Nanobody variants at the helix-and-strand face of a CaMKII association domain

Near the end of the target chain, an arginine on a β-strand offers a positive charge to any binder that reaches it. The target is a calcium/calmodulin-dependent protein kinase II association domain from Pseudomonadota. The site around that arginine also has aromatic side chains from a helix, a strand glutamate and a polar loop. The binder is a nanobody of 116 residues, and both chains are numbered sequentially from their first residue.

Target: MKRNLAERAQQLQGPRYRGARSTLVNWTEAVAAGQIEGILKLYAPDAVLVPTLSNEIVFSEDDRRRYFEFFLSDGVPSCEIKRDEVRIDQQNSTVLIGGIYCFVFPRKSGVEKVPARFLFTFEEFGTRWLITGHHSSRCV

Starting binder: EVQLVESGGGLVQAGGSLRLFCAASGFTDNDYSMAWLRQAPGKRREWVALISYNGKTNYADSVKDRFTISRDNAKNTVSLQMNSLKPEDTAIYFCARKLSGFFPLWGQGTQVTVSS

Predicted starting complex, target first:
Amino acid sequence: MKRNLAERAQQLQGPRYRGARSTLVNWTEAVAAGQIEGILKLYAPDAVLVPTLSNEIVFSEDDRRRYFEFFLSDGVPSCEIKRDEVRIDQQNSTVLIGGIYCFVFPRKSGVEKVPARFLFTFEEFGTRWLITGHHSSRCV
Amino acid sequence: EVQLVESGGGLVQAGGSLRLFCAASGFTDNDYSMAWLRQAPGKRREWVALISYNGKTNYADSVKDRFTISRDNAKNTVSLQMNSLKPEDTAIYFCARKLSGFFPLWGQGTQVTVSS
């Protein structure tokens, strides 16, 4: 099916986009707050996480908990979405957001920034939109 | 400029021990965790040991109780004591600085080969 610009613009104003976007924003806020439980609750129970330079692909909630404990173990960055693109699958109620976010670490001599590429998938579960897939890799 | 230089790799028989060293220079802040990672032939790099500035350690399950990471902040060195080595431990070992889930700075690596 061919998408046109007007149809895409309408989808970016709809509840699927708003739901997925809200979950992404909540994710960045939970990371910045250093809140492990706040991060984990945004993932579906069977979500797949493929983080940068992980020892394993992360499938279970226990594995996700260990990953984010590792991720936050020596500092809590802020996370800024720099660019993103959105694909909305109306028929299956699925949203994909991919782009670049930047993790910003405070330092005694200023800030250190780590830009990374991301891909998130989101699905609707009852009244909530949860992350069902997440990949992150550092920009070169 | 910050640099990390690894040393201490070599050939060792299974059951043996090696100690790797990482010399760090050019750091102006020292609030980072340091890590040892490895890359076996045909495999992706994986972390094996982590040590925070204040000495907290964490280990991959595959090396827990056999490997020990330590650091000397006065000398800016990190070491990895590897005991009870197995052929599966054969890899290039890298010293790296950790920032959350990222390793923005790496050494060139040192080869460890464990023969059966």
């Amino acid at each position: 099916m061919k998408r046109n610009l007007a149809e895409r613009a309408q989808q970016l104003q709809g509840p699927r986009y708003r739901g997925a976007r809200s979950t992404l924003v909540n994710w960045t806020e939970a990371v910045a707050a250093g809140q492990i439980e706040g991060i984990l609750k945004l993932y579906a129970p069977d979500a797949v996480l493929v983080p940068t330079l992980s020892n394993e692909i992360v499938f279970s909630e226990d594995d996700r908990r260990r990953y984010f404990e590792f991720f936050l173990s020596d500092g809590v960055p802020s996370c800024e979405i720099k660019r993103d693109e959105v694909r909305i699958d109306q028929q299956n109620s699925t949203v994909l957001i991919g782009g670049i976010y930047c993790f910003v670490f405070p330092r005694k001599s200023g800030v250190e920034k780590v830009p990374a590429r991301f891909l998130f998938t989101f699905e609707e579960f009852g009244t909530r939109w949860l992350i069902t897939g997440h990949h992150s890799s550092r920009c070169v | 400029e910050v640099q990390l230089v690894e040393s201490g790799g070599g050939l060792v028989q299974a059951g043996g021990s090696l100690r790797l060293f990482c010399a760090a220079s050019g750091f102006t802040d020292n609030d980072y965790s340091m890590a040892w990672l490895r890359q076996a032939p045909g495999k992706r790099r994986e972390w094996v040991a982590l040590i925070s500035y204040n000495g907290k350690t964490n280990y991959a399950d595959s090396v827990k109780d056999r490997f020990t990471i330590s650091r000397d902040n006065a000398k800016n060195t990190v070491s990895l004591q590897m005991n009870s080595l197995k052929p599966e431990d054969t890899a290039i070992y890298f010293c790296a600085r950790k920032l959350s889930g990222f390793f923005p700075l790496w050494g060139q690596g040192t080869q460890v080969t464990v023969s059966s």

The arginine is R138, its neighbours include F70 and F71 on the helix and E112 on a strand, and the loop is S73 to G75. Every structure and every effect on binding described here is a computed estimate, plausible at best, and none has been measured. The starting binder has no reliably modelled placement on the target, so its contacts cannot be described. Each variant is compared with the parent, the leading design at that point.

The first variant makes one swap in CDR1, D31->V, and is predicted to be harmful. It exchanges a negative charge for a small greasy side chain. Neither version has a dependable modelled pose, so the contacts cannot explain the result. The parent keeps D31.

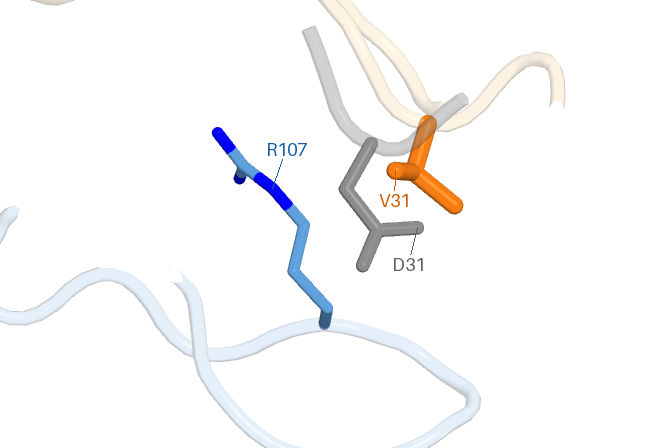
D31->V near target residue R107, with the old binder laid onto the new pose; the old side chain is gray, the new one orange and the target blue. The close-ups each come from a single predicted structure, whose polar contacts are dashed; the text counts only contacts that most of the models share.

Two CDR3 swaps follow, L99->P and G101->Q. Together they are predicted to be harmful. One puts a rigid proline in place of leucine, and the other gives a bare glycine a polar side chain. Again no trustworthy pose exists before or after, so the cause stays open, and the parent is unchanged.

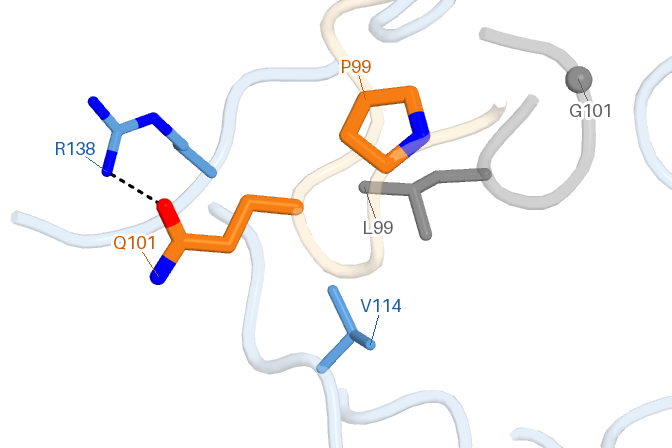
L99->P and G101->Q near target residues V114 and R138, with the old binder laid onto the new pose.

The third variant combines S33->A in CDR1 with S100->A and F102->E in CDR3, and the set is predicted to be helpful. A defined interface now appears. A33 rests against S73 and D74, A100 sits against F71 and F105, and the backbone of each hydrogen-bonds to D74. E102 forms a salt bridge with R138 and touches T52 and L53. Opposite charges probably suit that last position, though the three swaps cannot be ranked against each other. All three enter the parent.

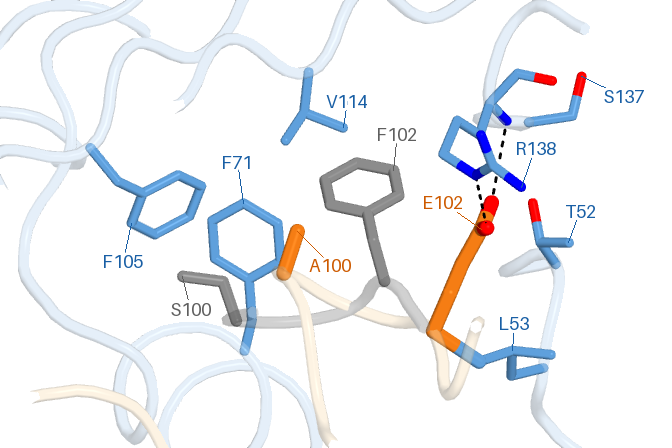
S100->A and F102->E beside target residues F71, F105, T52 and R138.

Y53->I in CDR2 and R97->G in CDR3 are tried together, a pair predicted to be strongly harmful. In the parent, Y53 lies against D74 and G75 and pairs backbone to backbone with S73, while R97 forms a salt bridge with E112 despite having the like-charged R107 nearby. The variant has no reliable pose. Glycine cannot replace the charge of R97, which may contribute, but the share owed to each swap is unknown. The parent retains Y53 and R97.

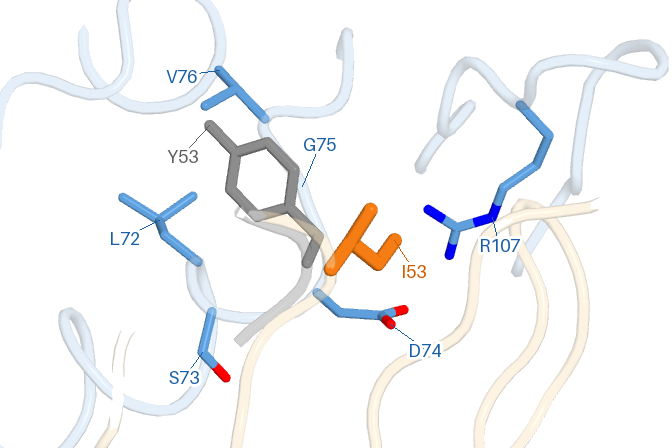
Y53->I near target residues S73, D74 and G75, with the variant laid onto the earlier design's pose.

The next variant carries D29->F in CDR1 and K98->H in CDR3, and is predicted to be strongly helpful. D29 gives up hydrogen bonds to S109, and F29 finds no lasting partner on the target. H98 still reaches the backbone of F70 and the side chain of S73, and adds a hydrogen bond to D74. Elsewhere, Y32 now hydrogen-bonds to E112 and W47 meets R66. Histidine seems to fit this polar and aromatic corner, but the swaps were not separated. Both are carried forward.

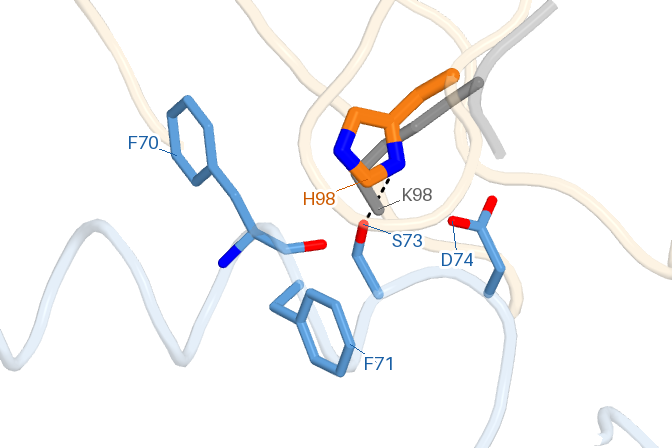
K98->H beside target residues F70, F71, S73 and D74.

Y32->F in CDR1 and L99->I in CDR3 come as a pair, and their combination is predicted to be strongly harmful. F32 still covers R107 and E112 but, lacking the hydroxyl, loses the hydrogen bond to E112. I99 keeps E112 and V114 yet no longer touches F105. The loss of that hydrogen bond may matter, but so may the change at 99. The parent stays as it was.

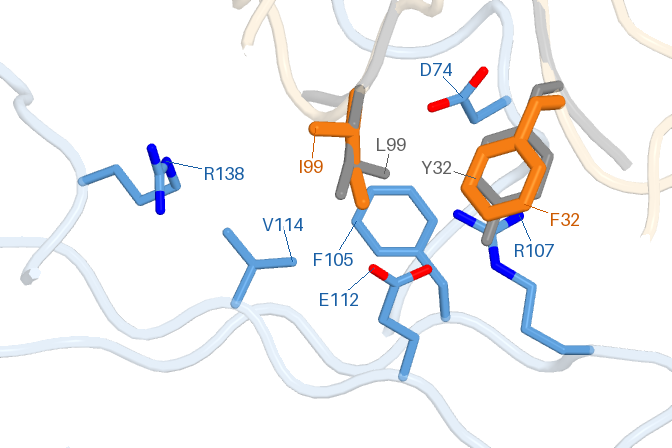
Y32->F and L99->I near target residues E112, R107, F105 and V114.

With L99->V and E102->F, both in CDR3, the variant is predicted to be strongly harmful. V99 keeps only V114 of leucine's three neighbours, F105, E112 and V114. In the parent, the E102 side chain hydrogen-bonds to T52 and to the backbone of R138. F102 touches more residues, including V114, A116 and S136, but cannot make those hydrogen bonds, a likely part of the cost. Neither swap is kept.

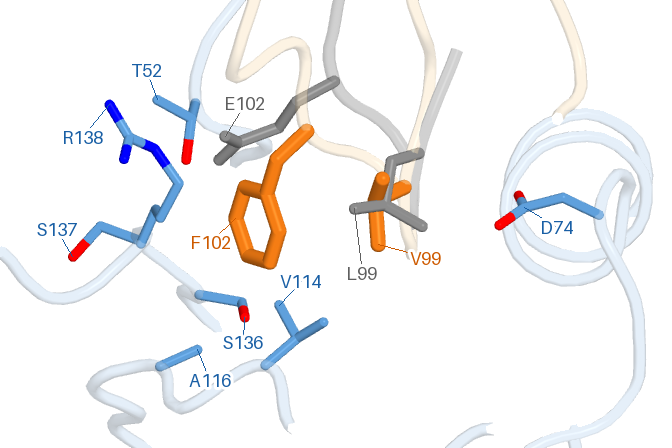
L99->V and E102->F near target residues V114, T52, A116 and R138.

A100->M stands alone in CDR3 and is predicted to be harmful. M100 keeps the backbone hydrogen bond to D74 and the contacts with F71 and F105, and adds F103 and V114. Meanwhile Y32 and L99 both lose their contact with E112. The larger side chain may crowd its neighbours, so extra contact at one residue does not guarantee a better interface. Alanine remains in the parent.

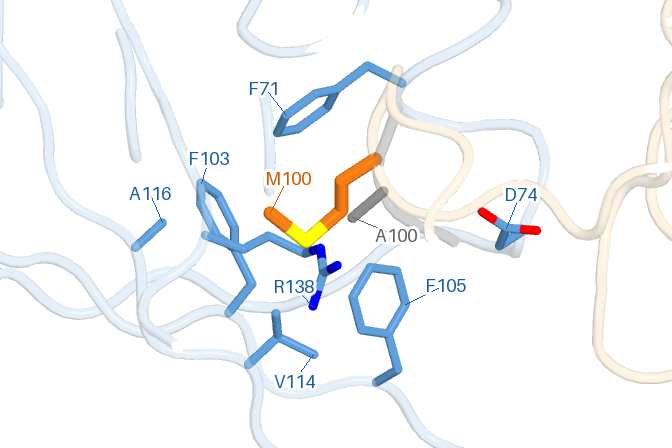
A100->M among target residues F71, F103, F105 and V114.

The following variant joins D31->Y in CDR1 to L99->Y in CDR3, and it too is predicted to be strongly harmful. The parent's D31 lies against R107 and its backbone hydrogen-bonds there, while L99 sits among F105, E112 and V114. With both tyrosines in place, no dependable pose remains. D31->Y removes a negative charge beside an arginine, which may count against it, but the effects cannot be divided. The parent does not change.

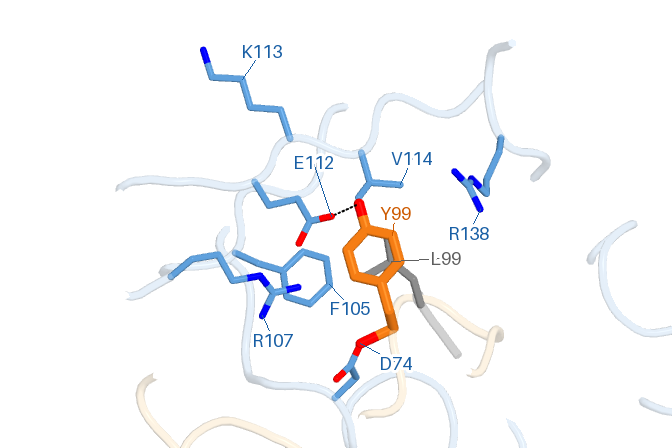
L99->Y near target residues F105, E112 and V114.

Two CDR2 swaps, Y53->N and N58->Y, are predicted to be helpful as a pair. N53 keeps the backbone pairing with S73 and the contact with D74, giving up those with the S73 side and G75. Y58 adds E69 to the contact N58 already made with F70. An aromatic ring beside F70 is a plausible gain, although a salt bridge between D61 and R66 disappears. Both swaps join the parent.

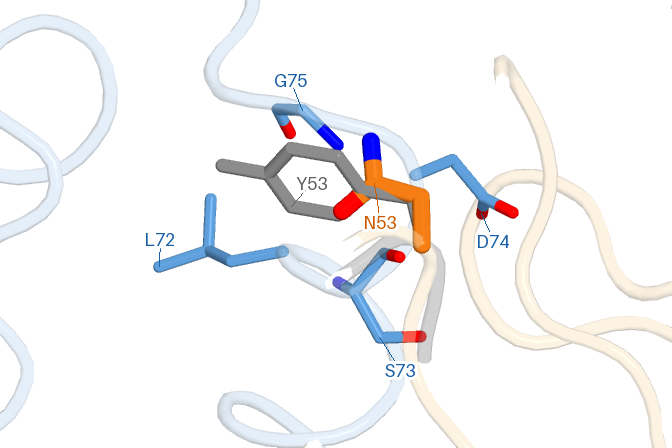
Y53->N near target residues S73, D74 and G75.

L99->H is tested by itself and is predicted to be harmful. L99 lies against D74, F105, E112 and V114. H99 instead hydrogen-bonds to E112 and R138, and the A33 backbone loses its bond to D74. The new polar contacts evidently do not make up for the lost greasy ones in the model. Leucine stays.

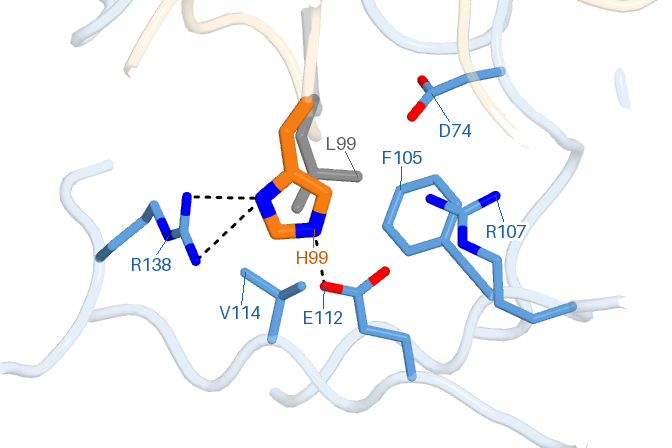
L99->H near target residues F105, E112, V114 and R138.

Three swaps are made at once here, Y32->N in CDR1 with A100->Q and E102->D in CDR3, and the variant is predicted to be strongly harmful. The parent uses Y32 against E112, A100 against F71 and F105, and E102 in a salt bridge with R138. None of these contacts can be assigned afterwards, because the pose is no longer reliable. Aspartate keeps the charge of E102 but is shorter, which may limit its reach. The trio is dropped.

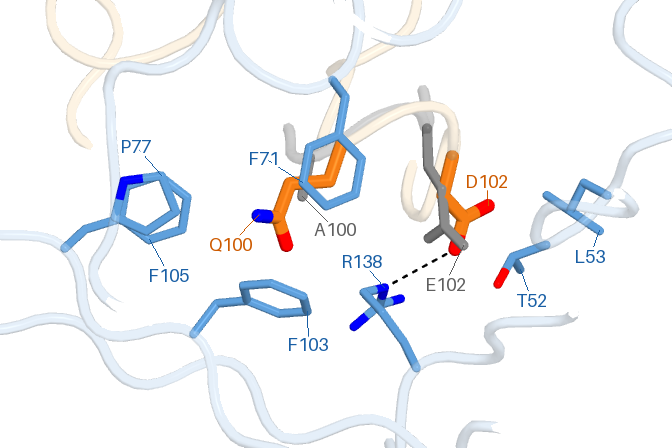
A100->Q and E102->D near target residues F71, F105, T52 and R138.

P104->D, alone near the end of CDR3, is predicted to be helpful. P104 has only marginal contact with R138, whereas D104 forms a salt bridge with it. D31 also gains a salt bridge with R107, and H98 now touches F71 as well as F70. The new negative charge facing an arginine is the simplest explanation. D104 becomes part of the parent.

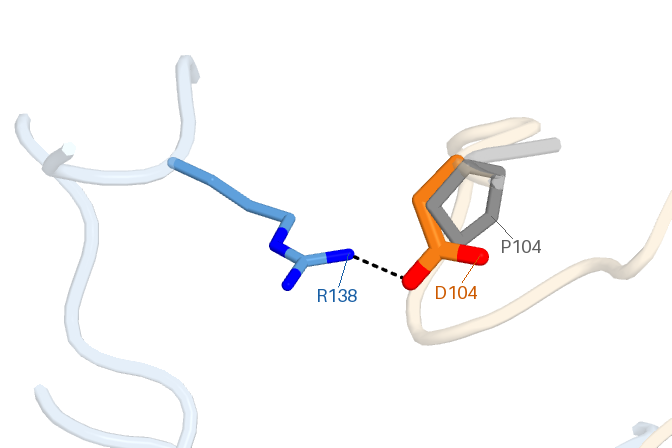
P104->D beside target residue R138.

Y58->H, a lone CDR2 swap, is predicted to be harmless, leaving binding about where it was. H58 still covers E69 and F70, as Y58 does, and R44 picks up a salt bridge with E56. Both side chains are flat and aromatic, which may be why they exchange so easily. With no gain to carry forward, the parent keeps Y58.

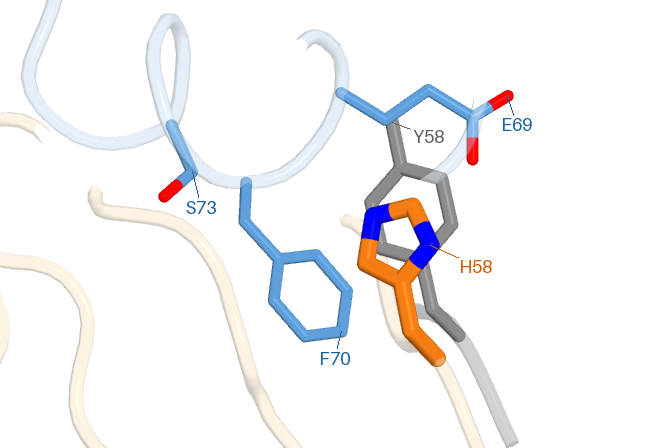
Y58->H beside target residues E69 and F70.

Y58->V is paired with H98->Y in CDR3, and the result is predicted to be strongly harmful. V58 has no lasting contact, so E69 and F70 lose their partner there. Y98 still bonds to the backbone of F70, and now F71, but gives up the hydrogen bond to D74. D31 also loses its salt bridge with R107. Valine's small size is a likely weakness, though the two swaps are not separated. The parent is unchanged.

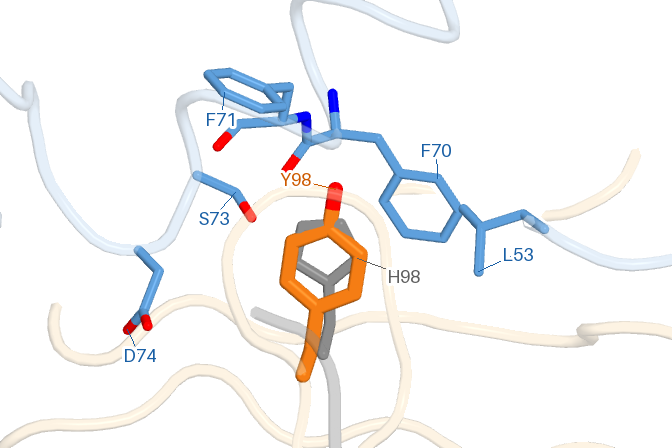
H98->Y near target residues F70, F71 and D74.

The last variant combines N53->R and Y58->L in CDR2 with E102->F in CDR3, and is predicted to be strongly harmful. R53 keeps N53's contacts with S73 and D74 but brings its positive charge close to R107. L58 still covers E69 and F70. F102 touches V114 and A116 while losing the hydrogen bonds that E102 makes to T52 and the backbone of R138. Like charges and lost polar contacts are both possible causes. None of the three is adopted.

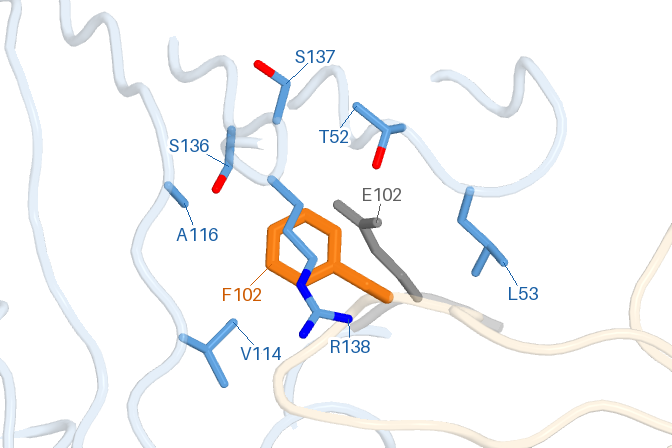
E102->F near target residues T52, V114, A116 and R138.

The overall best design is therefore the parent that gained P104->D, predicted to be far better than the starting binder and modelled with a confident interface.

Final binder: EVQLVESGGGLVQAGGSLRLFCAASGFTFNDYAMAWLRQAPGKRREWVALISNNGKTYYADSVKDRFTISRDNAKNTVSLQMNSLKPEDTAIYFCARHLAGEFDLWGQGTQVTVSS

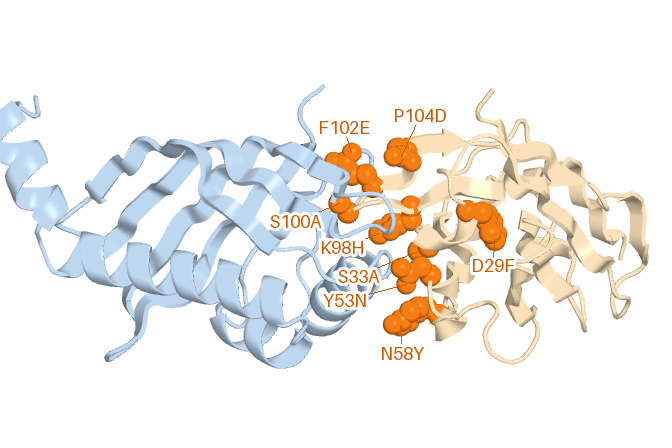
The whole final complex, with the target in pale blue, the binder in pale orange and the side chains that differ from the start as orange spheres.

The predictions favor a binder that matches this site's charges and fills its greasy patches without crowding them. Facing R138, they favor acids at 102 and 104. D104 has the clearest support, having been tested alone, while phenylalanine and the shorter aspartate at 102 appear only in harmful combinations. At 31, an aspartate suits R107, and neither valine nor tyrosine does better.

Leucine is the steadiest choice at 99, among F105, V114 and D74: proline, isoleucine, valine, tyrosine and histidine all accompany losses, and histidine does so alone. Position 100 wants a small side chain against F71 and F105, since methionine is harmful by itself. Position 58 wants an aromatic ring over E69 and F70, with tyrosine and histidine interchangeable.

Other lessons are less certain because the swaps came together. Tyrosine at 32 can hydrogen-bond to E112, histidine at 98 serves F70 and D74, and asparagine at 53 sits well by S73 and D74. Best avoided are added positive charge near R107, greasy replacements for E102, and bulk at 100.